# A helical minibinder on the surface of CheD

The target is the probable chemoreceptor glutamine deamidase CheD from Rhodobacterales: MSQPENIIHIIQGQFHVSNRPGDVLATVLGSCVAACLYDPENKVGGMNHFLLPGSDPNAGSNVKYGAHSMEMLINTLIRKGAMRNRIEAQLFGGGNVVKGISRIGESNASFARKFVMDEGLKLTKTDLGGKTGRRVRFNCTTGFAKVQVFNVVEEQPQRPTRPAARPTKPVGEVELF

The starting binder has 69 residues: MSPNAKRFLAKMRENLKGYNLSPEQRREVIRAGAVMFRAFMADVPEGATMSDSAIYYIIRELVDEAEAQ

The two are predicted to dock like this:
């Protein structure tokens, strides 16, 4: 029989680890990154939501907060029986969702990729960058992450400064929704 | 607009008074916040509300991005 889902929301600066069937972690991301970590043999998983640069008045730097968040998640997984050499990682977020030229989302994504690589974790899935927000659900005992991308930044209409009307783009736009 | 959405926007506008944003930055942060709020509430049971902590951190994320421009 399937377990009913227990939805646990993860906000910035939080993490959660569970080995209970039916526990699903949910978060919403703009420029922040979520890491979903999973040990497929011990069937234990967790998620964290990285703190943004400067979002904690007591913070020193972005690198310090991101590293602490990931270390806490990894250590908690290990305390619950995970083996470091079997942890699979999935990374989501890093989108610039406020209109402008900011690259903070790209910086957060680059940091998270580097951290996973430096820790020797197996990176199995990413959905990072762009100008989109993301809604993520992560099942802690299956390791399955469902990602829904949504548009936050409203694109400006293309101004008619281009030469006349010969189409140069491939046809094939897919309607989503 | 739902009561939760009205509460979110009111708290957002109040919290934004503590930041030195241009009028354009403020407008874009509020607009992005409304979209992020709707995405968050899609996972919240009917009748439940977003916590003040969740609201605060959504605002911080958006303001940090706006100020980085």

The site combines strands and loops. The binder's helix 2 lies across the target's H9, V28 and F150 and reaches its R135 and R137. Helix 3 and the C-terminal tip run past two target loops, G30 to C32 and G95 to S102.

Nothing here is measured: every structure is predicted, and every effect comes from comparing how well the modelled interfaces rate. Each design is made from, and judged against, the best one so far, which we call the current lead.

## Around the target's K99 loop

We begin with E28->Y/R60->M, and the predicted effect is strongly negative. In the starting binder, E28 on helix 2 rests against target K99, while R60 on helix 3 only grazes target Q12 and D56. With both charges removed, the binder has no reliable placement, so we have no new contacts to read.

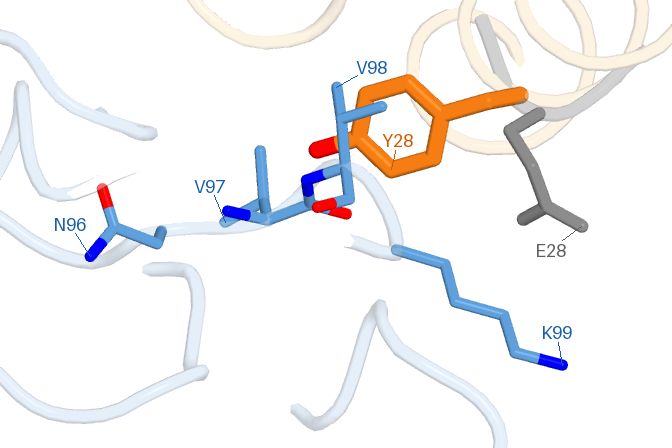
E28->Y, overlaid on the earlier pose near target V98 and K99, with the old side chain gray, the new one orange and target residues blue. Each close-up shows one of several predicted models, with close polar atoms joined by dashes; the description keeps to bonds found in a majority of the models.

M36->F/Q69->L is a much poorer predicted binder. On helix 2, phenylalanine keeps the methionine's contacts with target V28, L29 and F150 and adds G30 and V97, while binder E61 stops packing against that G30. At the tip, leucine touches target G100 and I101, but the hydrogen bonds from Q69 to the V98 and K99 backbone are gone. Extra nonpolar contact may be a poor trade for them.

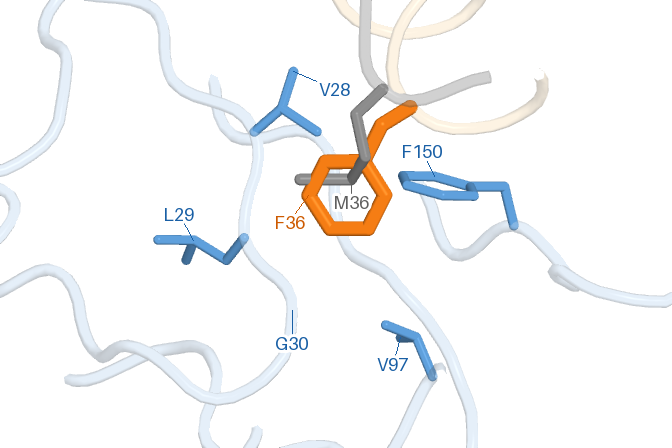
M36->F among target V28, L29, G30, V97 and F150.

With E28->G/R60->H, expected affinity falls sharply. Glycine removes the side chain that met target K99 and generally weakens a helix, and histidine shortens the reach toward target D56. The binder cannot be placed with confidence, and either mutation could be responsible.

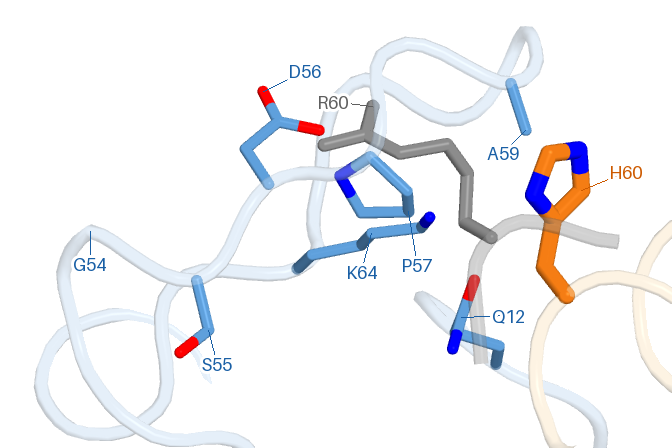
R60->H near target Q12, S55 and D56.

E28->F, alone this time, is expected to reduce affinity greatly. No dependable pose emerges, so changing this position is enough to upset the model. Since tyrosine, glycine and phenylalanine all lack the acid, a reasonable inference is that a negative charge suits the neighborhood of target K99.

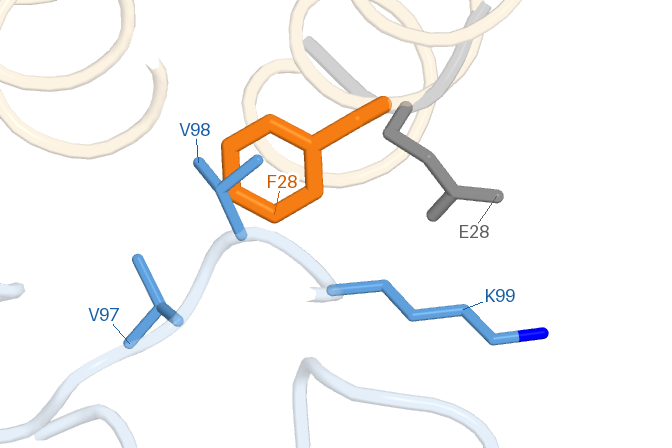
E28->F, overlaid on the earlier pose beside target V97, V98 and K99.

## The strand face and its flanking loops

D43->S/Q69->F has a large negative predicted effect. Binder D43, on helix 2, forms salt bridges with target R135 and R137 and a backbone hydrogen bond to H9. Serine is short and neutral, and phenylalanine at the tip has no amide to offer the target loop. Polar anchors go at both ends, and the pose becomes uncertain.

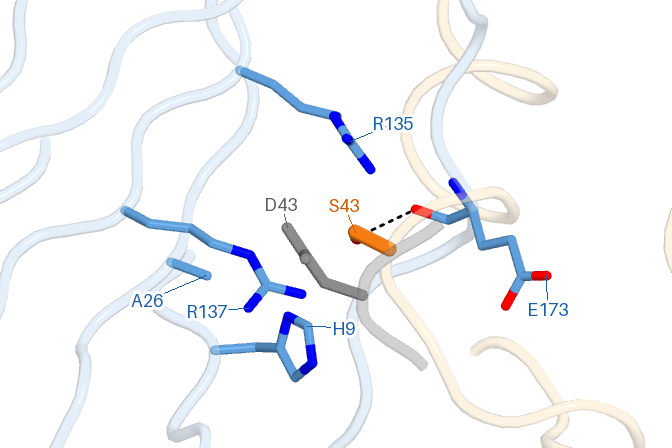
D43->S near target H9, A26, R135 and R137.

For F40->R/E65->M, the prediction is far poorer binding. F40 on helix 2 covers target H9 and V28, and E65 on helix 3 hydrogen bonds to the backbone of target V97 and V98. We are putting a charge on a largely nonpolar patch and a nonpolar chain against exposed backbone. Either could explain why the model finds no convincing arrangement.

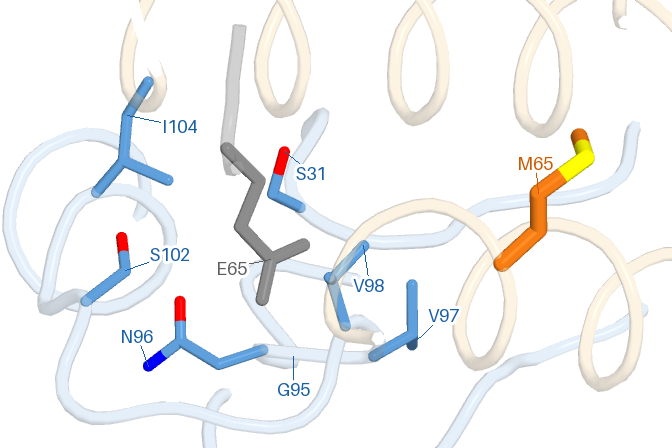
E65->M, overlaid on the earlier pose beside target N96, V97, V98 and I104.

A32->L/A54->L is also expected to reduce affinity by a wide margin. These alanines make only glancing contact, A32 on helix 2 with target V97, V98 and V152, and A54 on helix 3 with target I11. The leucine design has no trustworthy pose, perhaps because one of these gaps is too narrow.

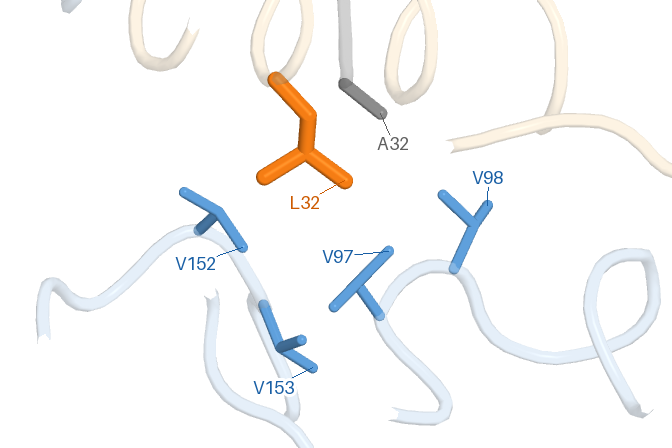
A32->L near target V97, V98 and V152.

A42->K gives a better predicted binder and becomes the current lead. On helix 2, the lysine lies against target R135, as the alanine did. Far away, binder Q69 swaps a hydrogen bond to the target V98 backbone for one to I101. The contacts do not really explain the gain, particularly with two positive side chains now adjacent.

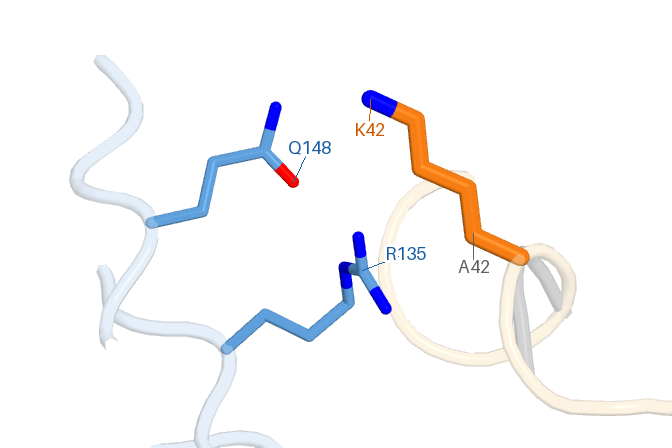
A42->K beside target R135 and Q148.

## Where helices 2 and 3 meet the target

The predicted effect of A32->V/V35->L is negative. On helix 2, V32 now packs properly against target V97, V98 and V152, but L35 keeps only V152, losing the F150 contact that valine had. Binder E61 gains hydrogen bonds, yet binder E28 leaves target K99. The added bulk may be nudging the helix off its seat.

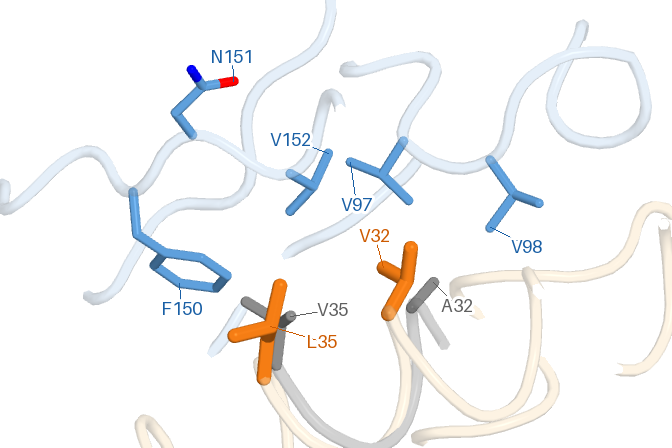
A32->V/V35->L near target V97, V98, F150 and V152.

Y57->L/D64->S, both on helix 3, makes a far poorer predicted binder. In the current lead, Y57 lies against target I11 and Q12, and D64 hydrogen bonds to target S55. The shorter replacements yield no credible pose, so we cannot tell which one matters.

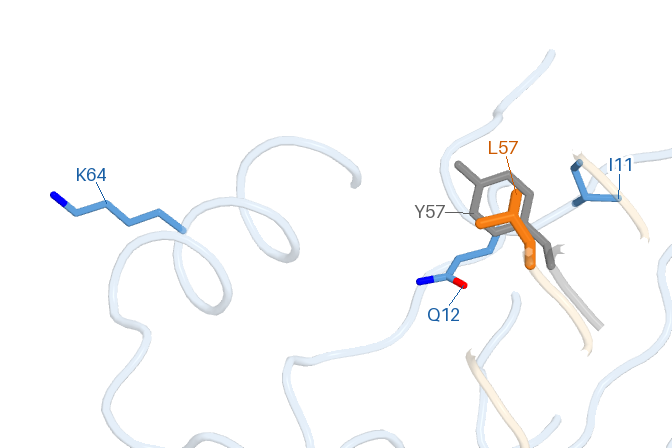
Y57->L near target I11, Q12 and K64.

V35->A/D64->I is expected to enhance affinity, and both mutations join K42 in the current lead. Alanine still reaches target F150 and V152, while isoleucine trades the hydrogen bond to target S55 for packing against L51 and S55. The pose shifts, bringing binder V29, A32 and R38 against target V98, V97 and E155, respectively. A smaller residue may let helix 2 settle while helix 3 gains a nonpolar partner, though we cannot divide the credit.

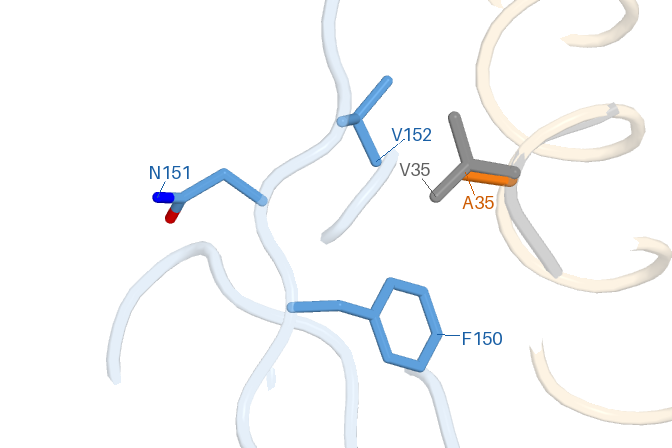
V35->A beside target F150 and V152, with the old binder overlaid on the new pose.

## The surface around target H9 and V28

A39->V/F40->T lowers predicted affinity steeply. In helix 2, valine meets the same target V28, R135 and F150 as alanine, but threonine scarcely reaches H9 and V28. The binder shifts, and its A35 loses target F150. Loss of the broad aromatic ring is a plausible cause, although both new residues are also beta-branched, which helices tend to disfavor.

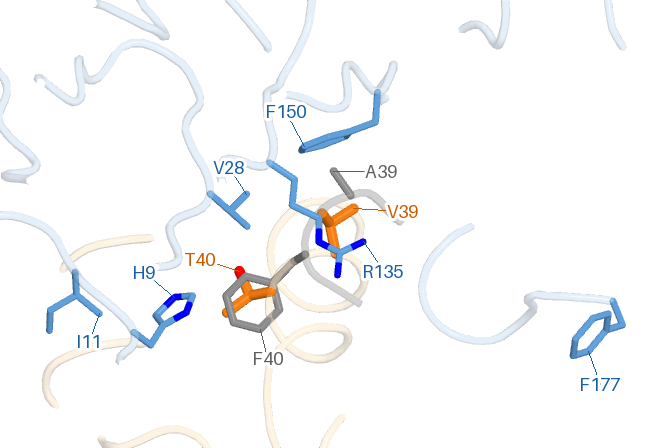
A39->V/F40->T near target H9, V28, R135 and F150.

For D43->N/A68->V, the predicted effect is heavily negative. Asparagine keeps the backbone hydrogen bond to target H9, but the salt bridges to R135 and R137 become ordinary hydrogen bonds. Near the end of helix 3, valine retains the alanine's contact with target I104 and adds a backbone hydrogen bond to S102, in a shifted pose. Taken with the serine design, this suggests that the arginines want a charged partner, though neither design isolates position 43.

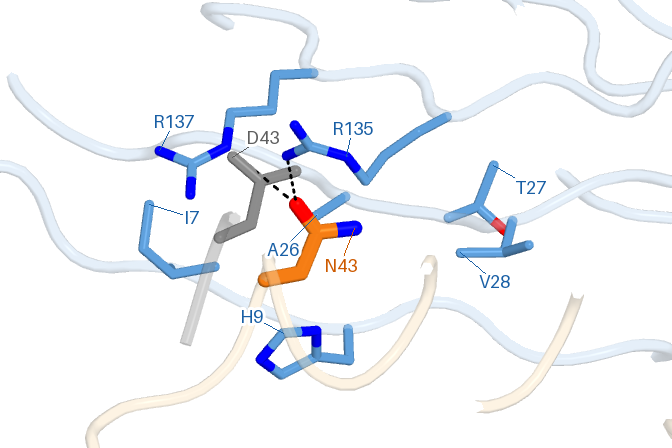
D43->N beside target H9, A26, R135 and R137.

E14->S/F40->D comes out as a much poorer predicted binder. Position 14, on helix 1, has no consistent target contact before or after. Aspartate at 40 still touches target V28 but gives up H9. As the binder moves, helix 1 picks up contacts while binder V29 and R38 lose theirs. Placing an acid against valine is the likelier problem.

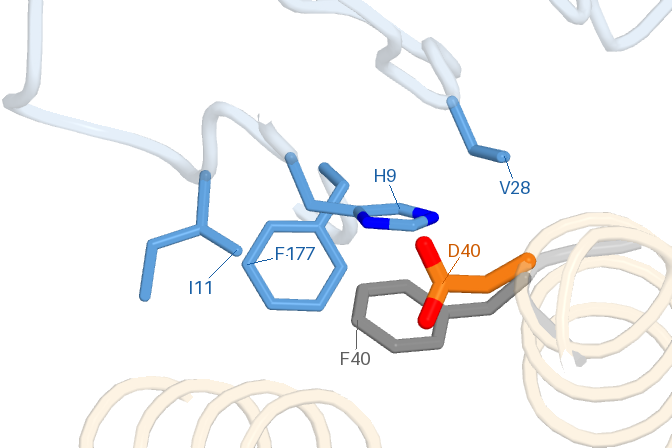
F40->D near target H9, I11 and V28.

A39->M/Y57->A has a positive predicted effect, and we carry both into the current lead. Methionine contacts target V28, R135 and F150, as alanine did, and its flexible chain may fill that space more fully. A57 touches target I11 where the tyrosine touched Q12. In the shifted pose, binder Q69 hydrogen bonds to the target V98 and K99 backbone, while binder R38 loses its salt bridge to target E155. Either mutation could drive the gain, but the tyrosine is evidently dispensable here.

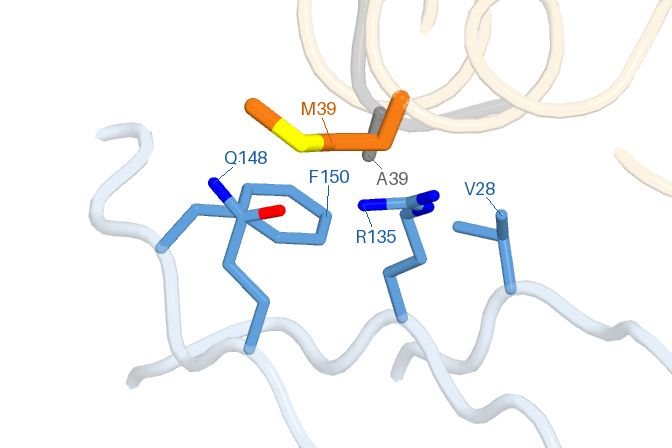
A39->M among target V28, R135, Q148 and F150.

## The patches near target F150, C32 and L51

A35->S/K42->R, both on helix 2, is expected to reduce affinity. Serine keeps target F150 but exchanges packing on V152 for a hydrogen bond to the V153 backbone. Arginine stays close to the like charge of target R135, without the packing that lysine made. The binder adopts a different pose, so these local explanations are tentative.

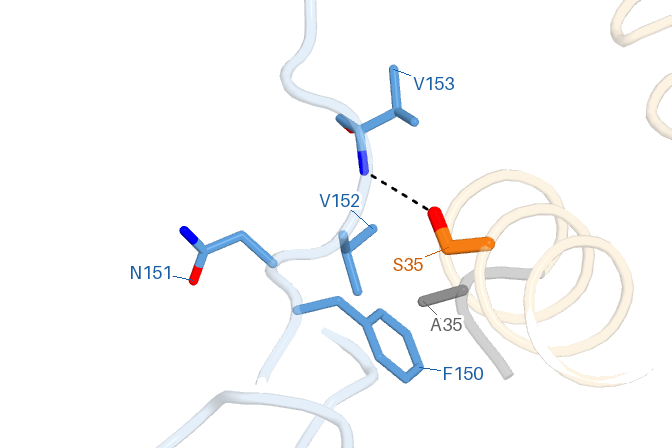
A35->S near target F150, V152 and V153.

With F40->L/E61->L, we get a far poorer predicted binder. L40 holds target V28 but loses H9. On helix 3, E61 hydrogen bonds to the backbone of target G30, S31 and C32, whereas leucine merely packs against Q12 and C32. The pose shifts, and binder A57 and I64 lose their nonpolar partners. A carboxylate probably suits this loop because it can accept hydrogen bonds from backbone amides.

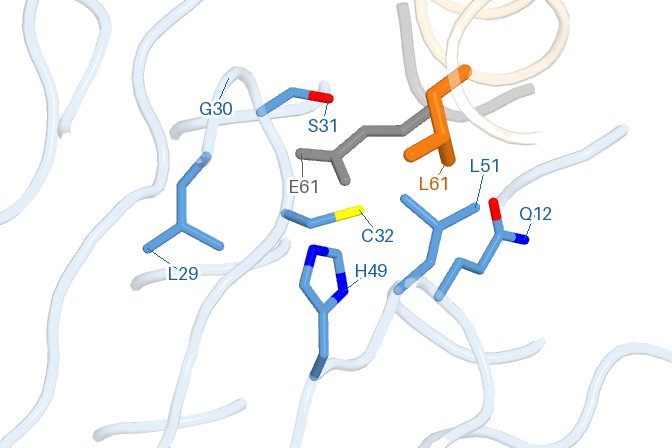
E61->L beside target Q12, G30, S31 and C32.

The predicted effect of P23->E/I64->V is negative. Position 23, early in helix 2, has no steady target contact with either residue. Valine still meets target L51, but binder A68 loses target I104, which binder E65 picks up. The shorter side chain may fit less snugly, or replacing proline may alter the helix; the contacts do not settle it.

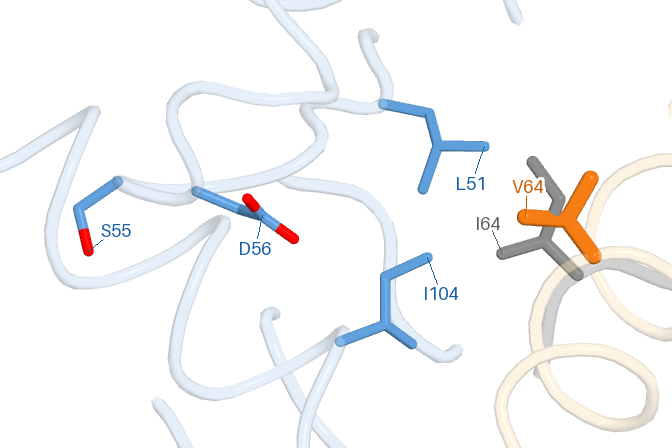
I64->V near target L51, S55 and I104.

## What this surface asks of a binder

The best design overall carries V35->A/A39->M/A42->K/Y57->A/D64->I. It is a far better predicted binder than the start, with a confidently modelled interface.

Its sequence is: MSPNAKRFLAKMRENLKGYNLSPEQRREVIRAGAAMFRMFMKDVPEGATMSDSAIYAIIRELVIEAEAQ

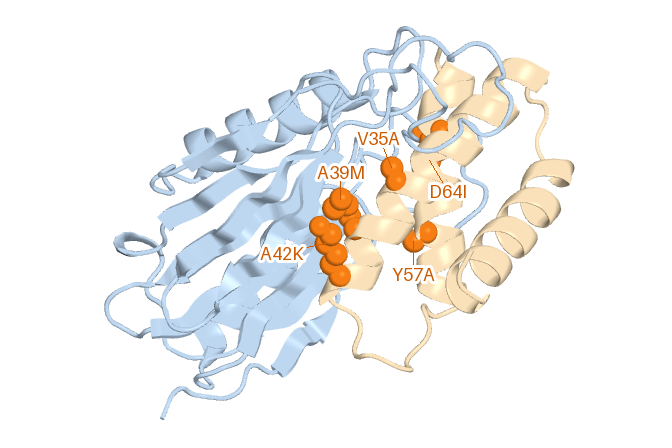
The final complex, with the target pale blue, the binder pale orange and the side chains that differ from the start as orange spheres.

The predictions favor a nonpolar face on helix 2, with binder M36, M39 and the aromatic F40 spread over target H9, V28 and F150, flanked by small alanines at 32 and 35. On helix 3, they favor alanine at 57 beside target I11 and isoleucine at 64 against target L51. Lysine is preferred to alanine at 42, for reasons that remain unclear.

Around that face, they favor keeping the binder's polar anchors: E28 near target K99, D43 against R135 and R137, E61 at the G30 to C32 backbone, and E65 and Q69 along the V97 to K99 backbone. They argue against neutralizing those acids, replacing Q69 with a nonpolar residue, giving up the ring at 40, or crowding 32 and 35. Most of this rests on paired mutations, so only the effects of E28->F and A42->K can be assigned to a single change.